# Side-chain swaps in a minibinder against a resolvase/invertase-type recombinase

The target was a resolvase/invertase-type recombinase catalytic domain-containing protein from Planctomycetia.

Target sequence: MSLTPQVLLSINLPSCRTLRNDASPARNEIKDRLLRELENNDFAACWIVHDQRLENTAEIAQLSDASQEVSVYLNVTTSPNQRAALSTQLTNLTERSRKLGVRVTTLSTNQKIDEGNLNLLVRNRMSMVNQYCGIQKTLRSIKSLEPSSLRFGIWEVPAPLQWTKQISNPVGELILKSAMRFQSKRPFQHIQIDIQSILNNKTSVNKIARLLRSLNRMREQGKIEVTPIRSAAIVLRQLQFKQSNHIPAA

Starting binder sequence: SETIRRPGGRLDVGNLRARIEPADDDDDDDDAERVLFIENDRREVLFFDVLEKGDELSVEDEDGRLRARIILVNPRSGRRLTADLTFSEDDD

Backbone model:
């Protein structure tokens, strides 16, 4: 029995506080448009909220009410101070997300989490790690295109194709379409949409909407599934267990 | 053979332990958010998974092995994703 290829979909949502005032209405309009397009295609995505304090409670509720996964970008300190800082960041995040009624189980960051600190993720119930937020690494490291088992059943998602950056020119669009056609060779692929790139006029929401509809056509043909990051966790665990019939210590 | 499904459930099979905790200390709902932990005999976590309201979980002793059945349910479409996971001690 073969696994249907999984397309993990994530969206970088920049904080209103880091934008100039005249960009916040456009950012919100893009967010609302993408939510409508996800609904029209019956997709859920992982929204990477670039606000560690989760202060925009109405926005978090909007995402949760639309059955979207909420992830939070954490600016994780590099060694040697990582453990103390990360412990505080995760504790604060867990407390605030509980008060909002939203469970965050995917940690998004641009920094590697030292193996000795992965137990902090267990304590805060983070089962998935996305270490490539806003960094394009997919074409420079083939190994990073595969999911990685870290430890404790925690998985690192594959490095994303930065869809908004690649769709902005014909070469990038061709590469993305080619990757989607050869999906059967890669059981997991991570596609990331970056709202900042749309705000910077590097692409348009209309082009993103067209590509979402193309993904839906592939799903309707049975060629792929499209999921938020958290939903892939169970598929990853099932694949791991089928191959070994036991749990390796990571 | 015993089956656990609810927060507070604990099942030992060989040197492995499964336990189910509530996601929130004050949530008594059987369908509420839960966390499954699989531990070794030294209480080290080998595996965990966070289940949302509406997801289904059962853990049982199947022929001397821990077997977890996990069903994720999409609340909008009703679409289900099922996994059967078997945990083993023989990775040494």
């Amino acid at each position: 029995m073969s696994l249907t290829p999984q397309v993990l979909l994530s969206i970088n949502l920049p904080s209103c506080r880091t934008l100039r005032n005249d960009a916040s209405p456009a950012r919100n309009e893009i967010k609302d448009r993408l939510l409508r397009e996800l609904e029209n295609n019956d997709f859920a995505a992982c929204w990477i909220v670039h606000d560690q304090r989760l202060e925009n409670t109405a926005e978090i509720a909007q995402l949760s009410d639309a059955s979207q996964e909420v992830s939070v970008y954490l600016n994780v300190t590099t060694s040697p101070n990582q453990r103390a800082a990360l412990s505080t960041q995760l504790t604060n995040l867990t407390e605030r997300s509980r008060k909002l009624g939203v469970r965050v189980t995917t940690l998004s960051t641009n920094q590697k989490i030292d193996e000795g600190n992965l137990n902090l993720l267990v304590r805060n119930r983070m089962s998935m790690v996305n270490q490539y937020c806003g960094i394009q690494k997919t074409l420079r490291s083939i190994k990073s295109l595969e999911p990685s088992s870290l430890r404790f059943g925690i998985w690192e998602v594959p490095a994303p194709l930065q869809w908004t950056k690649q769709i902005s020119n014909p070469v990038g669009e061709l590469i993305l379409k080619s990757a989607m056609r050869f999906q059967s060779k890669r059981p997991f692929q991570h596609i990331q949409i970056d709202i900042q790139s749309i705000l910077n006029n590097k692409t348009s929401v209309n082009k993103i909407a067209r590509l979402l509809r193309s993904l839906n056509r592939m799903r309707e043909q049975g060629k792929i599934e499209v999921t938020p990051i958290r939903s892939a966790a169970i598929v990853l665990r099932q694949l791991q267990f089928k191959q070994s019939n036991h749990i390796p210590a990571a | 053979s015993e089956t656990i499904r609810r927060p507070g459930g604990r099942l030992d099979v060989g040197n492995l332990r499964a336990r189910i905790e509530p996601a929130d200390d004050d949530d008594d709902d059987d369908d509420a958010e839960r966390v499954l932990f699989i531990e070794n005999d030294r209480r080290e976590v080998l595996f965990f998974d966070v289940l949302e309201k509406g997801d289904e979980l059962s853990v049982e002793d199947e022929d001397g092995r821990l077997r977890a059945r996990i069903i994720l349910v999409n609340p909008r479409s009703g679409r289900r994703l099922t996994a059967d996971l078997t945990f083993s001690e023989d990775d040494d």

All structures, and every gain, loss or tie in binding, were computed rather than measured.

## R65L

The first variant replaced arginine with leucine on binder strand 7. The starting design, the initial reference, could not be placed reliably on the target, so R65 had no assignable partners. Against it, R65L likely lost on binding. The variant's placement was also uncertain, leaving no structural explanation.

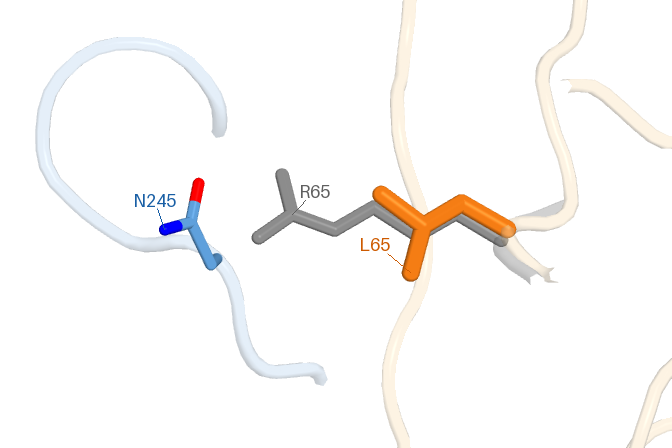
R65L is shown with target N245, with the old side chain gray, the new one orange and target residues blue. Only one of the repeated predictions is pictured each time, with dashes for its possible hydrogen bonds; the text counts only contacts that most of the models share.

## F48L

On binder strand 5, leucine replaced a phenylalanine whose contacts were likewise unknown. Carrying F48L, the binder was predicted to bind less well than the reference. No dependable complex emerged to show why.

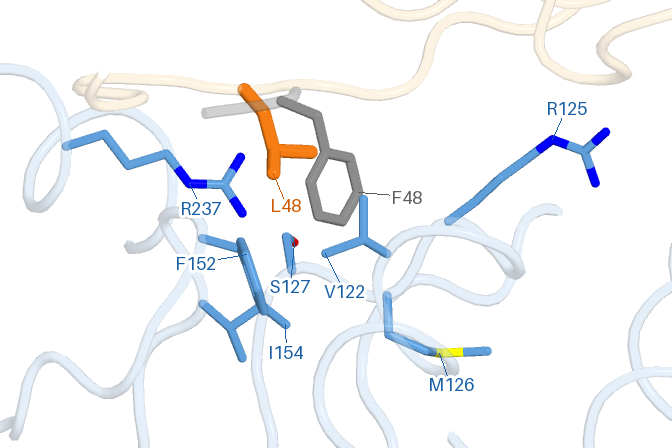
F48L is shown among target V122, R125, M126, S127, F152 and I154.

## E33D

This swap shortened an acidic binder loop residue, so far without defined partners, by one methylene. It greatly increased predicted affinity, and the variant became the reference. The binder now docked convincingly, with D33 lying against target R103 and forming a salt bridge to it. Since the charge was unchanged, aspartate's shorter reach or backbone preferences probably suited the loop better.

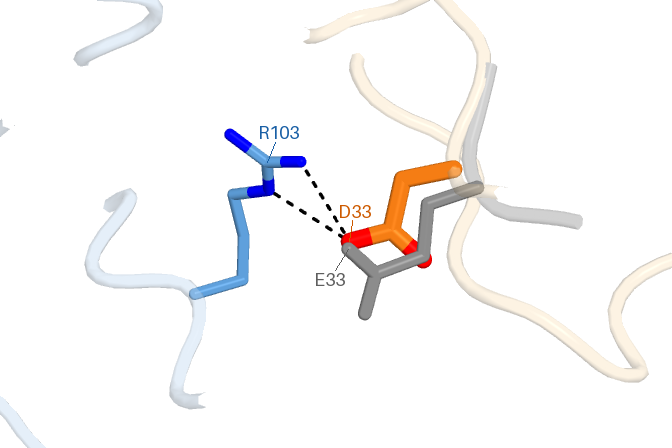
E33D is shown beside target R103.

## E44L

Binder loop residue E44, which had no consistent contact with the target, became leucine. The computed effect on binding was strongly negative. L44 did reach target F152, so the added contact does not explain the loss. Perhaps the loop needed a charged, solvent-friendly residue here.

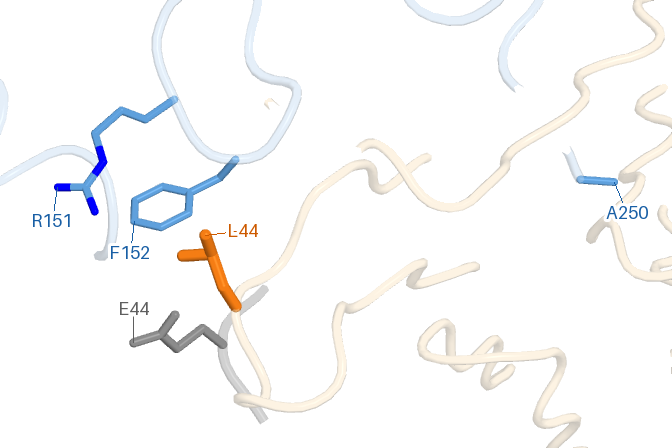
E44L is shown with target R151, F152 and A250.

## F48M

Methionine replaced binder F48, which in the reference nestled among target V122, R125, M126, S127, F152 and I154 and shared a main-chain hydrogen bond with F152. F48M likely lost heavily on binding. The binder no longer had a reliable placement, suggesting that a flexible thioether could not stand in for the flat, rigid ring.

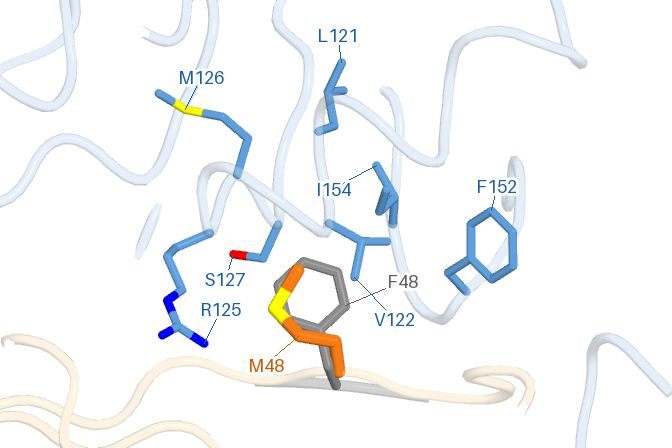
F48M is shown among target V122, R125, M126, S127, F152 and I154.

## D33Q

Binder D33, the salt-bridge partner of target R103, became glutamine. With this swap, modelled binding was severely impaired relative to the reference. The docking became uncertain too. Glutamine is both longer and neutral, and either difference could have upset the pairing with arginine.

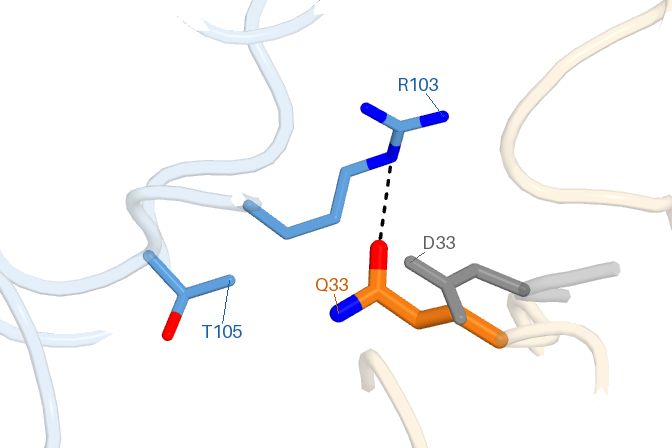
D33Q is shown with target R103 and T105.

## V45I

Binder loop residue V45 rested against target F152, and isoleucine enlarged it by one carbon. The swap raised predicted affinity and joined E33D in the reference. I45 still met F152, while neighbouring binder L46 gained a main-chain hydrogen bond with target G153. The larger branched side chain may have seated the loop better against the target.

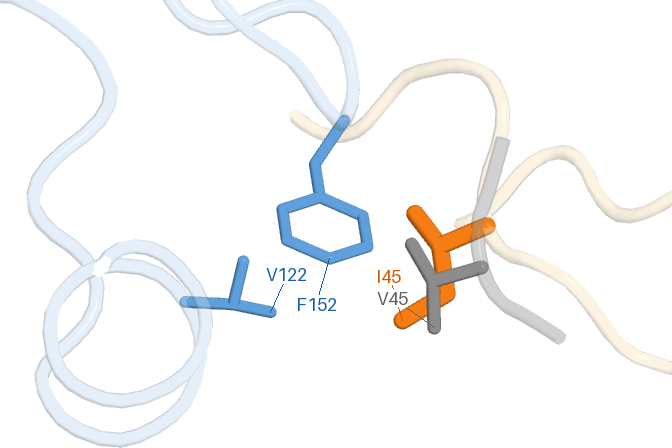
V45I is shown with target V122 and F152.

## D33E

With I45 in place, binder D33, still paired with target R103, was returned to glutamate. The predicted effect on binding was sharply negative. E33 kept both the packing and the salt bridge, and binder R76 even picked up target S67, so the contacts do not account for the drop. Alongside D33Q, this suggested that side-chain length mattered and that charge alone was insufficient.

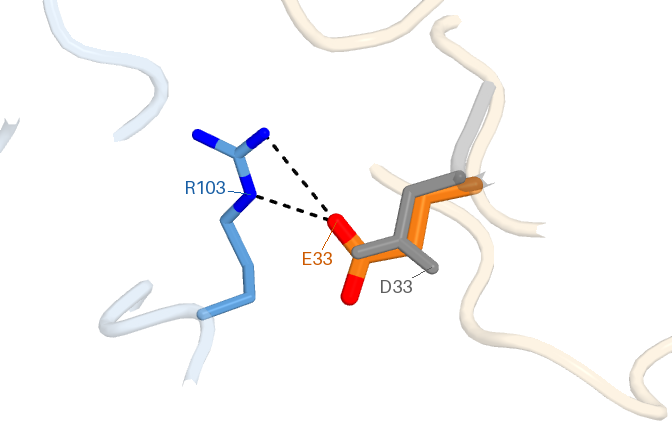
D33E is shown beside target R103.

## F48R

Arginine replaced binder F48, then in contact with target V122, R125, M126, S127 and I154. Against the reference, F48R likely lost on binding by a wide margin. No trustworthy docking remained. A positive charge was probably unwelcome in a partly hydrophobic site bordered by R125.

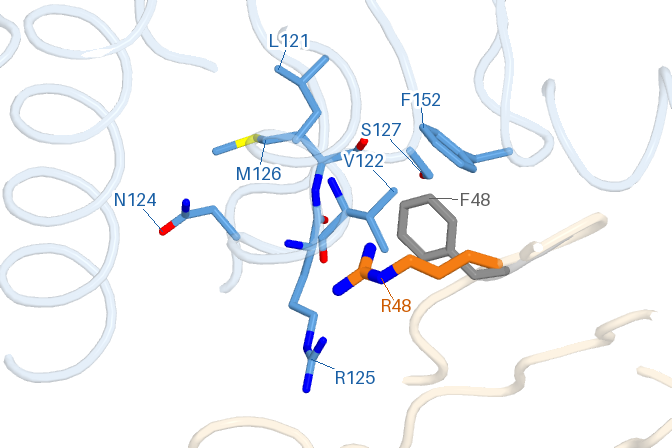
The F48R variant is laid onto the earlier design's pose, among target V122, R125, M126, S127 and F152.

## D84T

D84, on binder strand 8, only grazed target Q238 and was swapped for threonine. The binder was essentially unchanged in predicted binding, and the reference stood. T84 also just brushed Q238, while binder A83 lost touch with target I234. The side chain at 84 seemed to contribute little either way.

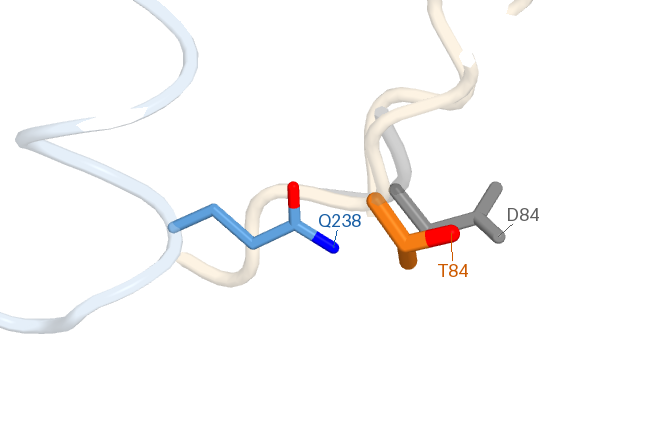
D84T is shown beside target Q238.

## E52D

Aspartate replaced binder loop residue E52, which lay against target R103 and R230 and formed a salt bridge with the latter. The swap did not appreciably alter computed affinity and was not kept. D52 had no persistent partner, and the binder also lost D55's salt bridge to target R230 and A83's contact with target I234. These interactions appeared dispensable, perhaps because exposed ion pairs often barely repay the cost of shedding water.

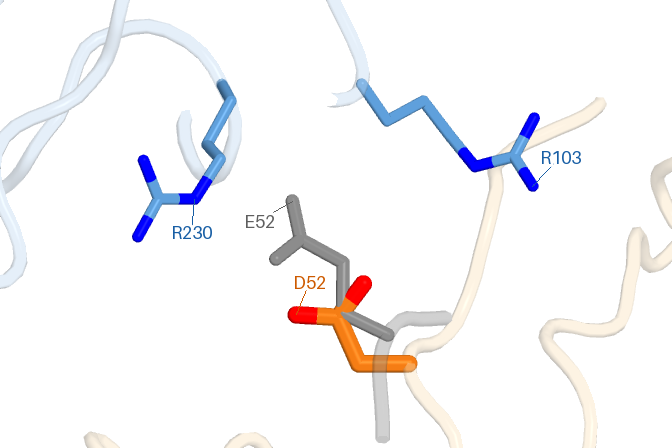
E52D is shown with target R103 and R230.

## L72F

L72, on binder strand 7, touched the helical target residues S231 and I234 and became phenylalanine. The modelled effect on binding was negative. F72 retained only I234, and contacts shifted elsewhere. Binder F47 gained target G153, and F48 traded M126 for packing and a main-chain bond with F152, while binder I45 and L46 lost their links to F152 and G153. The bulkier ring may have nudged the binder out of position.

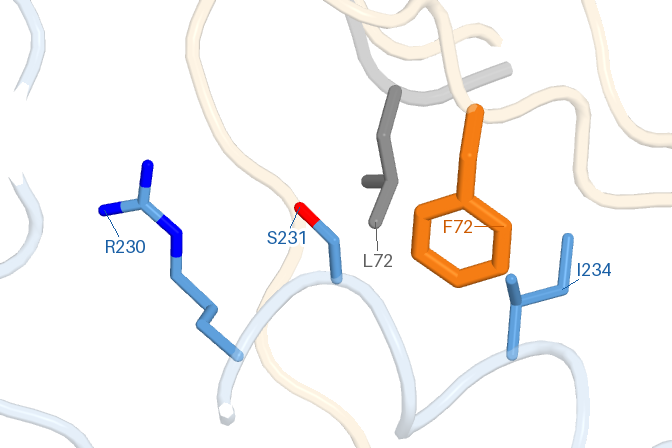
L72F is shown with target R230, S231 and I234.

## A23R

Binder loop residue A23, whose backbone hydrogen-bonded to target R125, became arginine. Against the reference, A23R likely lost badly on binding. R23 kept that bond, lay along target R103 and R125, and bonded to the backbone of target V104. However, R103 lost its salt bridge with binder D24 and its contact with binder V50. Adding a cation between two target arginines plausibly cost more than the new contacts returned.

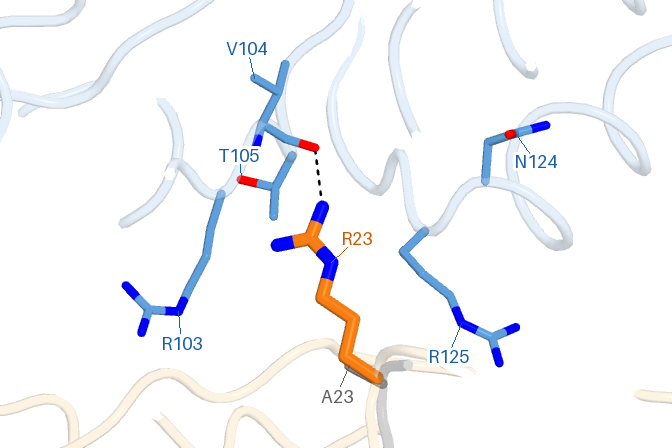
A23R is shown with target R103, V104 and R125.

## A83L

On binder strand 8, leucine replaced A83, which sat against target I234. Carrying A83L, the binder was expected to bind far more weakly than the reference. L83 still touched I234. Binder F48 gained a backbone hydrogen bond to target R237 and binder R76 reached S67, while binder L46 and D55 lost their bonds to G153 and R230. Such scattered changes suggested that the extra bulk displaced the binder.

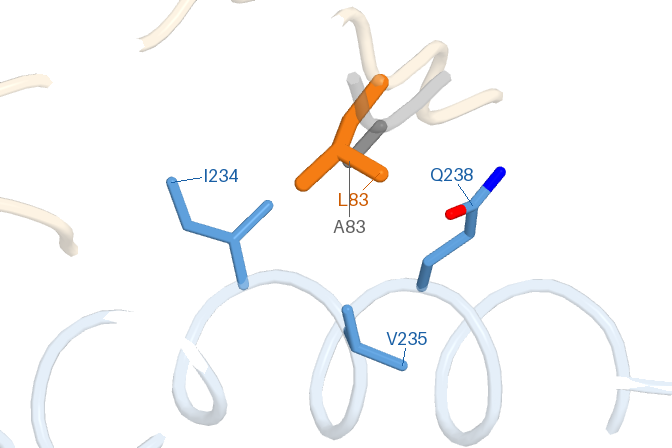
A83L is shown with target I234, V235 and Q238.

## D49N

D49, on binder strand 5, hydrogen-bonded to target S127 and leaned on I234. Swapping it for its neutral amide increased predicted affinity, and D49N was carried into the reference.

N49 kept I234 but gave up the S127 bond. Next door, binder F48 regained its packing and main-chain bond with target F152, and binder R76 met S67. The binder's L46, D55 and A83 lost their links to target G153, R230 and I234, respectively. Removing a charge beside hydrophobic I234 may have eased burial and let F48 settle.

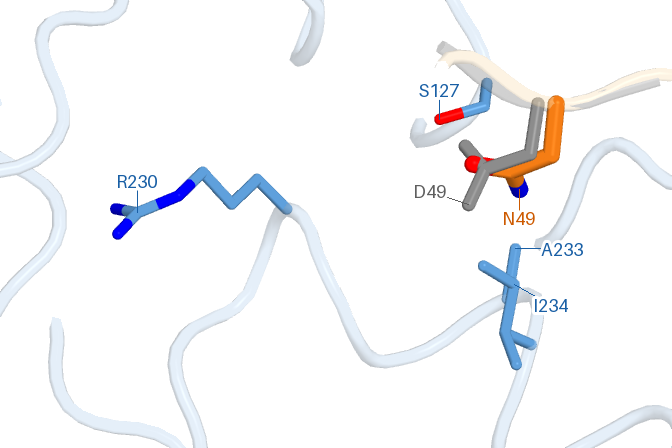
D49N is shown with target S127, R230, A233 and I234.

## F48L in the E33D/V45I/D49N background

Leucine was tried again at binder F48, which now touched target V122, R125, M126, S127, F152 and I154. The computed effect on binding was strongly negative. L48 reached only V122 and S127, and the main-chain bond to F152 disappeared. Binder F47 gained target I234, but binder V50, R76 and L81 lost R125, S67 and V235, respectively. As with methionine, a hydrophobic side chain apparently could not fill the site without the ring.

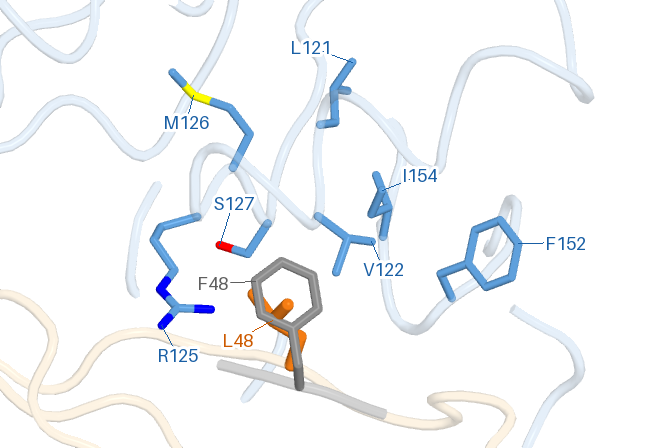
F48L is shown among target L121, V122, R125, M126, S127, F152 and I154.

## E33D/V45I/D49N and what the target wants

The best design carried E33D/V45I/D49N. It had a confidently modelled interface and was predicted to bind far better than the start.

Final binder sequence: SETIRRPGGRLDVGNLRARIEPADDDDDDDDADRVLFIENDRREILFFNVLEKGDELSVEDEDGRLRARIILVNPRSGRRLTADLTFSEDDD

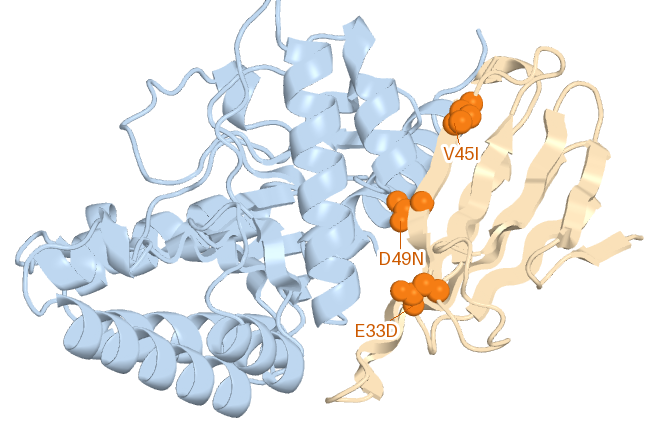
The whole final complex is shown with the target pale blue, the binder pale orange and the E33D/V45I/D49N side chains as orange spheres.

The predictions favored phenylalanine at binder position 48, set among target V122, M126, F152 and I154, over leucine, methionine or arginine. Nearby, they preferred isoleucine at 45 against target F152 and neutral asparagine at 49 against I234. The target helix bearing I234 also met binder I70, L72, L81 and L85, and the models disfavored enlarging L72 or nearby A83.

Toward the target's basic R98/R103 patch, the predictions favored an acidic binder surface, specifically aspartate at 33. Binder D24 and D26 formed salt bridges there too, though neither was varied. Positions 52 and 84 tolerated the swaps tried. The predictions argued against a longer side chain at 33, arginine at 23 and leucine at 44, even where those swaps added contacts.